The surface covered by this nanobody lies on the RNA polymerase sigma-54 factor of Gammaproteobacteria, represented here by what may be a single domain. It is formed by helices and their adjoining loops, and mixes hydrophobic side chains with polar and acidic ones. All structures are computed, and every outcome rests on a prediction about the interface rather than on a measurement of affinity.

The target sequence is: MAAKDLRDCLLIQLSQFDKTTPWLEEARLIISDHLDLLANHDFRTLMRVTRLKEDVLKEAVNLIQSLDRARAVDPDWRT

The starting nanobody is: QVQLQESGGGLVQAGGSLRLSCAASGSTRNILFVGWYRQAPGKEREFVAGILRSGGTLYADSVKGRFTISRDNDTVYLQMNSLKPEDTAVYYCAALARYSPNSYDYTYYWGQGTQVTVSS

Backbone model:
Amino acid sequence: MAAKDLRDCLLIQLSQFDKTTPWLEEARLIISDHLDLLANHDFRTLMRVTRLKEDVLKEAVNLIQSLDRARAVDPDWRT
Amino acid sequence: QVQLQESGGGLVQAGGSLRLSCAASGSTRNILFVGWYRQAPGKEREFVAGILRSGGTLYADSVKGRFTISRDNDTVYLQMNSLKPEDTAVYYCAALARYSPNSYDYTYYWGQGTQVTVSS
């Protein structure tokens, strides 16, 4: 099955992390409700609407940015 | 298909150090995340530390400042300093990786675990 949109692709990947992994709920919130703000690098608005502190937001965004995007080139974990 | 082999566990006195290794083989380019988890007898498995494909690191609050995760090619290391008896557990390396090139689904691949015992 090919992903129909980026949001679904990211949410499916996120759901497969072990539940004790930190920042999953914060990352899910951003992907589900505010992906457009992340795509536009509007971190100030992201902090306001998610009520996340800057350090927490940075961790959640780092997790999201590590996920596969539905693109032509497969990521290489070693790079 | 990813295979993981842990090493470096053992017996150490409180305050001591150990370095765990997790050597990955197989389709390692498909790995998204490598984490260390631990399970003490009678307790649920818990996250310890992880490293993302981006190089970003994650730590459980209980180990911050004492443990450091790092990666060199397909081997992930966990440097454990200032060890406490409460750190006694079987430590498992786990990789979250894509299992099919035609899917964005991922699964965990687990190592067999390495025992860490911290005596007082």
């Amino acid at each position: 099955m090919a992903a129909k949109d980026l949001r679904d692709c990211l949410l499916i990947q996120l759901s497969q992390f072990d539940k004790t992994t930190p920042w999953l709920e914060e990352a899910r919130l951003i992907i589900s409700d505010h992906l457009d703000l992340l795509a536009n690098h509007d971190f100030r608005t992201l902090m306001r609407v998610t009520r996340l502190k800057e350090d927490v937001l940075k961790e959640a965004v780092n997790l999201i940015q590590s996920l596969d995007r539905a693109r032509a080139v497969d990521p290489d974990w070693r790079t | 298909q990813v295979q993981l082999q842990e090493s470096g566990g053992g017996l150490v006195q409180a305050g001591g150090s150990l370095r765990l290794s997790c050597a990955a083989s197989g389709s390692t380019r498909n790995i998204l995340f490598v984490g260390w988890y631990r399970q003490a007898p009678g307790k649920e498995r818990e996250f310890v530390a992880g490293i993302l494909r981006s190089g970003g690191t994650l730590y459980a609050d209980s180990v911050k400042g004492r443990f450091t995760i790092s990666r060199d090619n397909d081997t992930v290391y966990l440097q454990m300093n200032s060890l406490k008896p409460e750190d006694t557990a079987v430590y498992y390396c786990a990789a979250l990786a894509r299992y099919s090139p035609n899917s964005y689904d991922y699964t965990y691949y687990w190592g067999q675990g390495t025992q860490v015992t911290v005596s007082s």

Numbering is sequential along each chain. In the starting model, binder L32, F33, L96 and Y108 gather around target F17, while binder R53, R98 and Y106 meet target D68. The nanobody framework lies against the target loop from D18 to P22. Each step alters the reference, meaning the best design so far, and is judged against it.

Should I51V be made in CDR2, recognition of the target is predicted to continue essentially unaltered. The isoleucine has no stable contact, and the shorter valine only grazes target W77. Binder R29 comes to rest on target D76 without evident benefit, and the reference is unchanged.

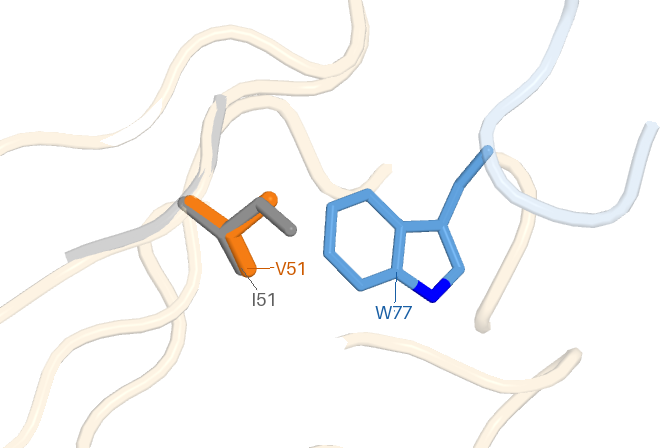
I51V near target W77, with the old binder laid onto the new pose, the old side chain in gray, the new in orange and target residues in blue. Here and below, any dashes link polar atoms that lie close in one sampled model; the text follows the consensus of the predictions, so the two can differ.

For the Y104F and Y106R variant, both in CDR3, predicted affinity stays about level. F104 keeps the tyrosine's packing on target C9 and adds contacts with D68 and Q16. R106 still lies along target Q13 and Q16, hydrogen bonds to Q13, and replaces a hydrogen bond to D68 with a salt bridge. Both residues appear to fill their predecessors' roles, but neither is carried forward.

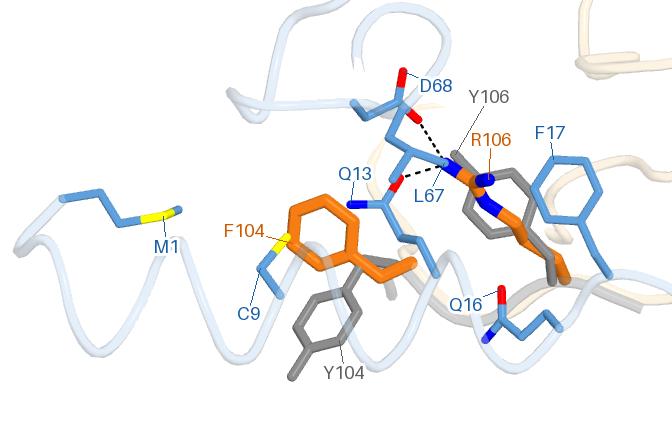
Y104F and Y106R with target C9, Q13, Q16 and D68.

When S103E is introduced into CDR3, modelled binding improves. Neither serine nor glutamate holds a contact with the target, so direct interactions do not explain the gain. An effect on loop conformation or overall charge is possible. This variant becomes the reference.

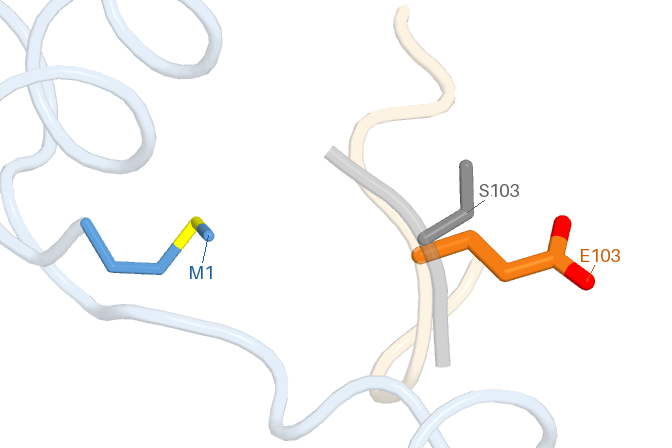
S103E with target M1.

Should F33Y be made in CDR1, recognition is expected to deteriorate. Both rings pack on target F17, but with tyrosine, framework residues Y37 and F47 lose their hydrogen bonds to target T21 and T20, and F47 no longer packs on T21. The added hydroxyl may disturb the seating of this loop, although binder L52 gains contact with F17. F33 is retained.

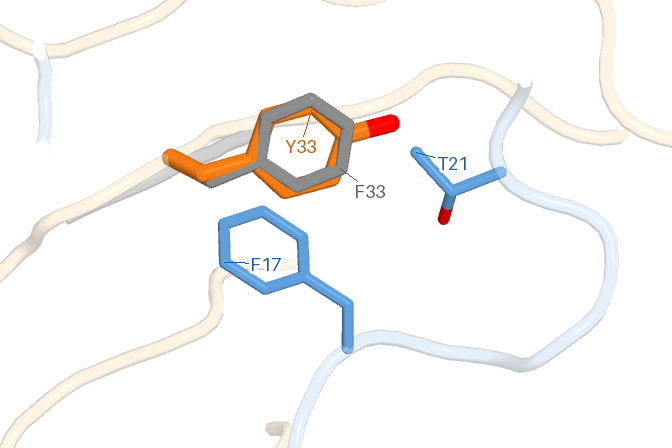
F33Y with target F17 and T21.

For the R98L variant, in CDR3, computed affinity falls. In the current reference the arginine only brushes target D68; leucine makes no lasting contact, and binder Y104 loses its packing on target I12. A positive charge near the aspartate may help even without a close pairing, and the arginine stays.

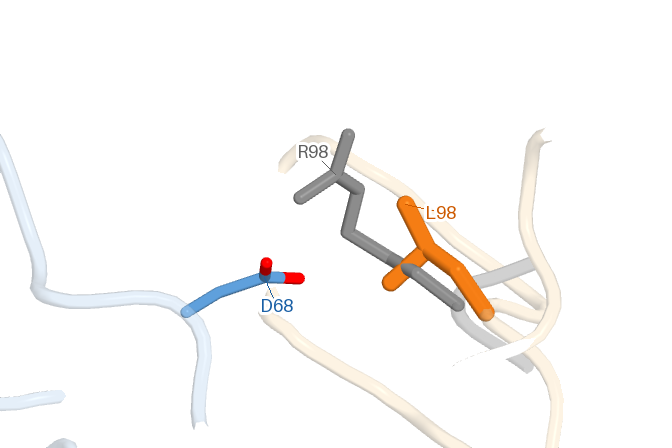
R98L with target D68.

When Y106W and Y108E are introduced together in CDR3, predicted binding declines sharply. Y106 lies on target Q13 and Q16 and hydrogen bonds to D68, while Y108 packs on F17 and D18 and bonds to the D18 backbone. The variant cannot be placed reliably and is discarded. Tryptophan lacks the tyrosine hydroxyl and glutamate could repel D18, but their effects cannot be separated.

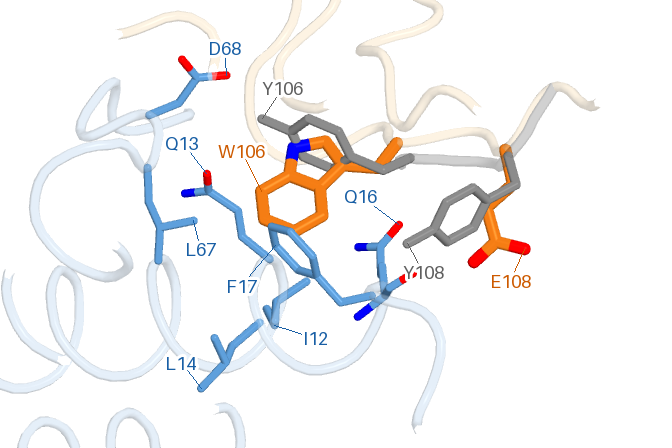
Y106W and Y108E, laid onto the earlier pose, with target Q13, Q16, F17 and D68.

Should V34T in CDR1 be combined with Y108H, recognition is predicted to deteriorate. Neither residue at position 34 engages the target. Histidine preserves the packing on target F17 and D18 but not the hydrogen bond to the D18 backbone. New contacts from binder R29 and N30 to target D76 and W77 do not offset the losses, and the pair is set aside.

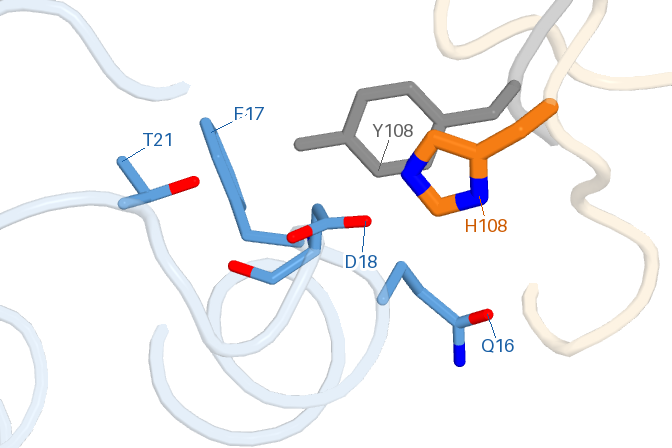
Y108H with target Q16, F17, D18 and T21.

For the variant with V34T alone, expected affinity stays roughly level. Threonine, similar in shape to valine, again makes no stable contact. Several binder residues settle on target W77, while the bond from binder Y37 to target T21 is lost. The reference stands, and the comparison points to Y108H as the likelier cause of the preceding decline.

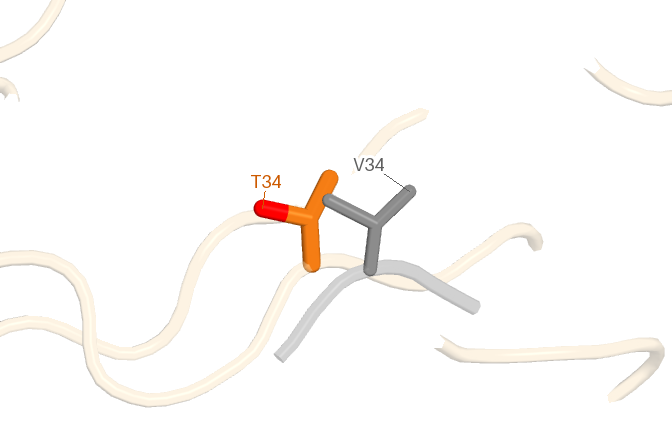
V34T, with no target residue close enough to be drawn.

When F33Y and R98L are introduced together, modelled binding declines, as it does for each separately. Y33 still packs on target F17, but the same framework contacts with T20 and T21 disappear. L98 merely skims target R71 instead of D68. Neither substitution rescues the other, and neither is kept.

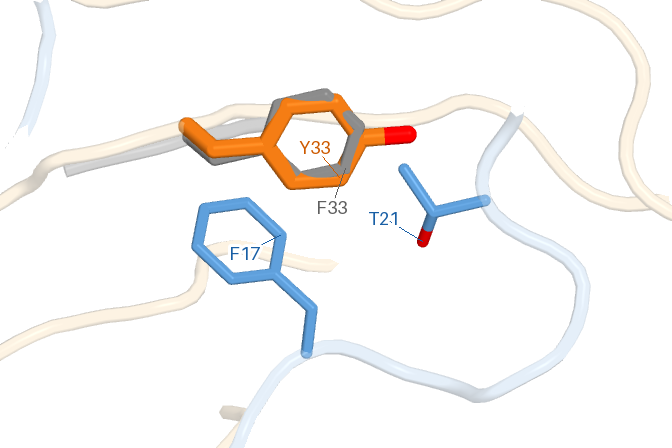
F33Y with target F17 and T21.

Should L96S be made in CDR3, recognition is expected to deteriorate severely. The leucine packs on target Q16 and F17, and with serine no dependable pose emerges. A small polar side chain probably leaves a gap in the hydrophobic cluster around F17. Leucine is retained.

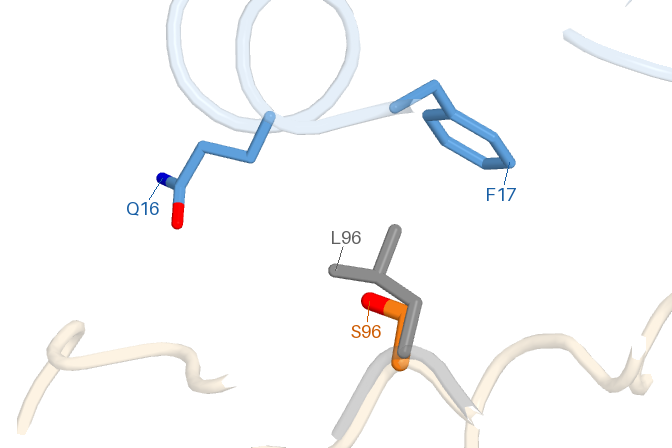
L96S, laid onto the earlier pose, with target Q16 and F17.

For the variant combining L52Q in CDR2 with Y104K, predicted affinity falls steeply. L52 rests on target N62, L63 and S66, and Y104 packs on C9 and I12 and hydrogen bonds to the A72 backbone. Polar or charged replacements plausibly weaken both packing sites, though either could be responsible. The variant has no well-defined pose and is dropped.

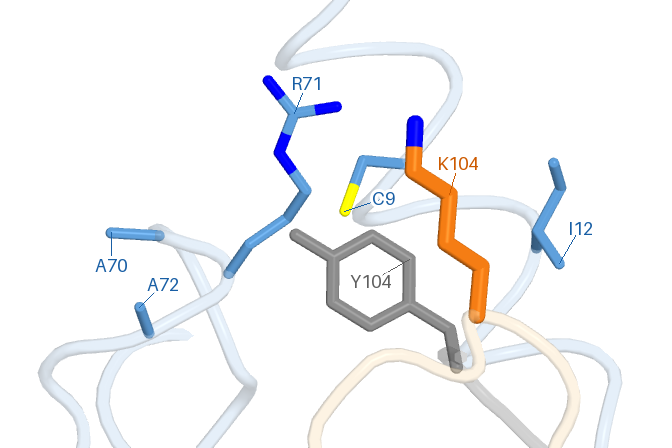
Y104K with target C9, I12, R71 and A72.

When N102D and Y108N are introduced together in CDR3, computed binding improves. Position 102 has no stable contact before or after. N108 gives up the tyrosine's packing on target F17 and D18 and hydrogen bonds to the Q16 backbone instead. The pose shifts: binder R29 and I31 reach target W77, F33 reaches T21, and L32 leaves F17. The gain cannot be assigned to either substitution, and both enter the reference.

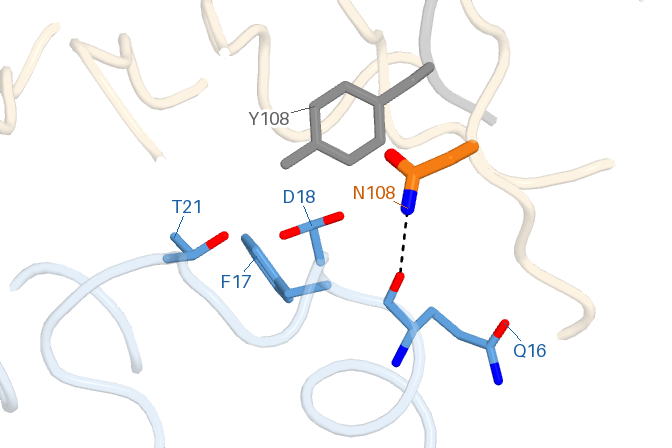
Y108N with target Q16, F17, D18 and T21.

Should R98L be made in this new reference, recognition is predicted to deteriorate greatly. R98 now forms a salt bridge with target D68, and the leucine variant finds no reliable placement. The larger penalty is consistent with the arginine's closer engagement in this pose, and R98 stays.

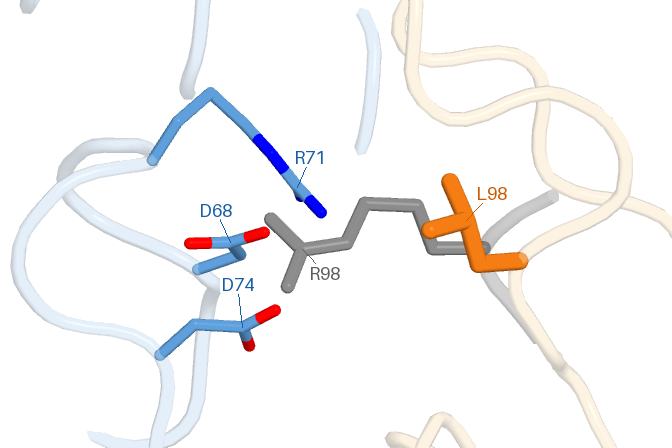
R98L with target D68, R71 and D74.

For the Y104L variant, modelled affinity falls. Tyrosine packs on target C9 and A70, whereas leucine reaches only C9, and the backbone bond between binder R29 and target W77 is lost. Since phenylalanine is tolerated in an earlier pair, the site seems to prefer a broad aromatic ring. Y104 is kept.

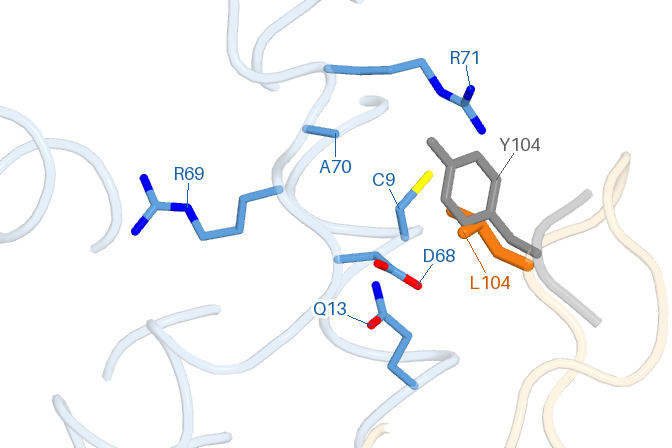
Y104L with target C9, D68 and A70.

When R53N is introduced into CDR2, predicted binding declines drastically. The arginine forms a salt bridge with target D68, hydrogen bonds to the backbones of S66 and P75, and packs on D76 and W77. Asparagine, short and neutral, is unlikely to span these partners. No convincing pose results, and the reference is unchanged.

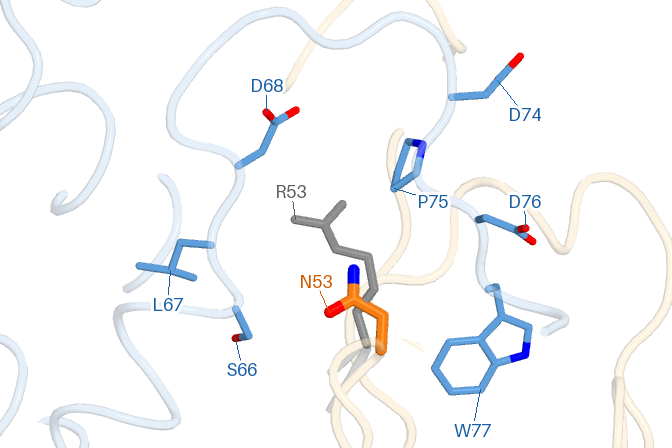
R53N with target S66, D68, P75, D76 and W77.

Should R53Y be made instead, recognition is again expected to deteriorate severely, with the placement of the nanobody left uncertain. Tyrosine offers bulk and a hydroxyl but cannot form the salt bridge to target D68. Together, the two replacements suggest a need for arginine's charge and multiple hydrogen bond donors, so R53 remains.

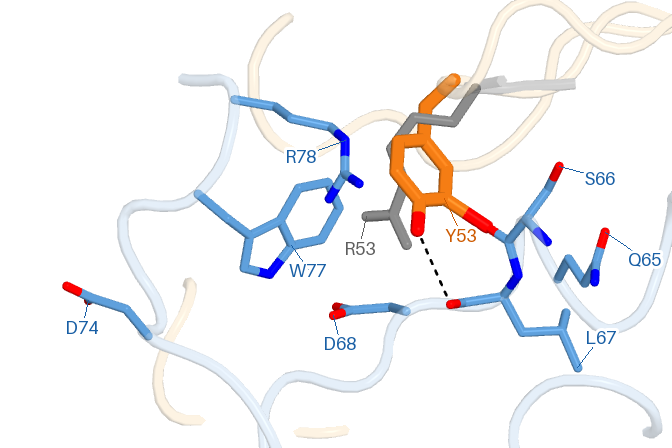
R53Y with target S66, D68 and W77.

For the Y99D variant, in CDR3, computed affinity rises. Neither side chain has a stable target contact. Binder Y106 gains packing on target D68, while V34 leaves W77 and N108 loses its bond to the Q16 backbone. These small exchanges do not clearly account for the gain. The variant becomes the reference.

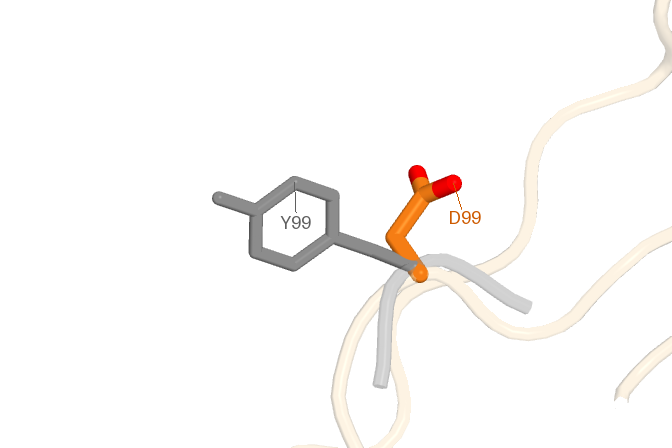
Y99D, with no target residue close enough to be drawn.

When R98L is introduced beside the new D99, predicted binding declines sharply. The salt bridge to target D68 is removed, and the model again fails to settle on a pose. Leucine is thus disfavored in every background tested, and arginine is retained.

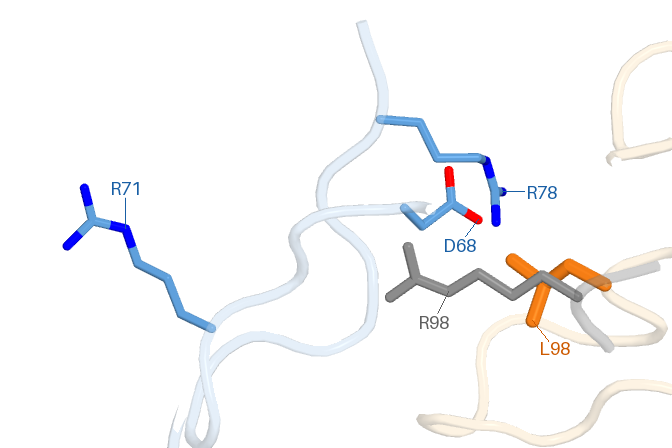
R98L with target D68, R71 and R78.

The best design overall carries Y99D, N102D, S103E and Y108N. It is predicted to bind far better than the starting nanobody, although confidence in its interface is only moderate.

Its sequence is: QVQLQESGGGLVQAGGSLRLSCAASGSTRNILFVGWYRQAPGKEREFVAGILRSGGTLYADSVKGRFTISRDNDTVYLQMNSLKPEDTAVYYCAALARDSPDEYDYTNYWGQGTQVTVSS

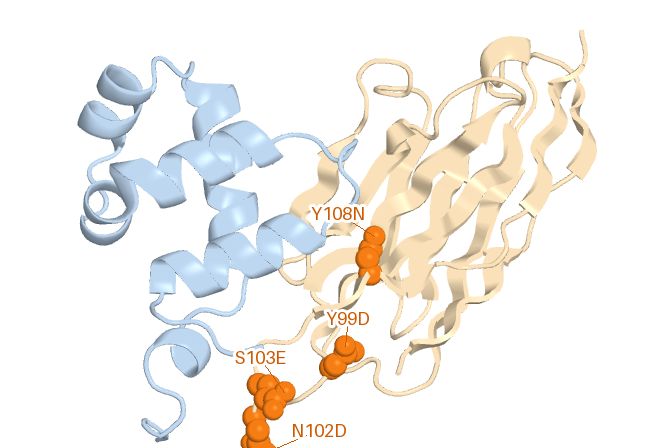
The final complex, with the target in pale blue, the binder in pale orange and the side chains that differ from the start as orange spheres.

The predictions favor a binder that surrounds target D68 with arginines at positions 53 and 98, supported by a hydrogen bond donor such as tyrosine at 106. Around target F17 they favor hydrophobic packing from L96 and from phenylalanine, rather than tyrosine, at 33. An aromatic ring at 104 suits the patch by target C9. Binder L52 on target N62, L63 and S66, and framework Y37, R45 and F47 on the loop from D18 to P22, complete the interface, though none is tested alone. Acidic residues at 99, 102 and 103 accompany the predicted gains without steadily touching the target, and asparagine at 108 is supported only alongside D102. The changes to avoid most are uncharged replacements for R53 or R98 and a small polar residue in place of L96.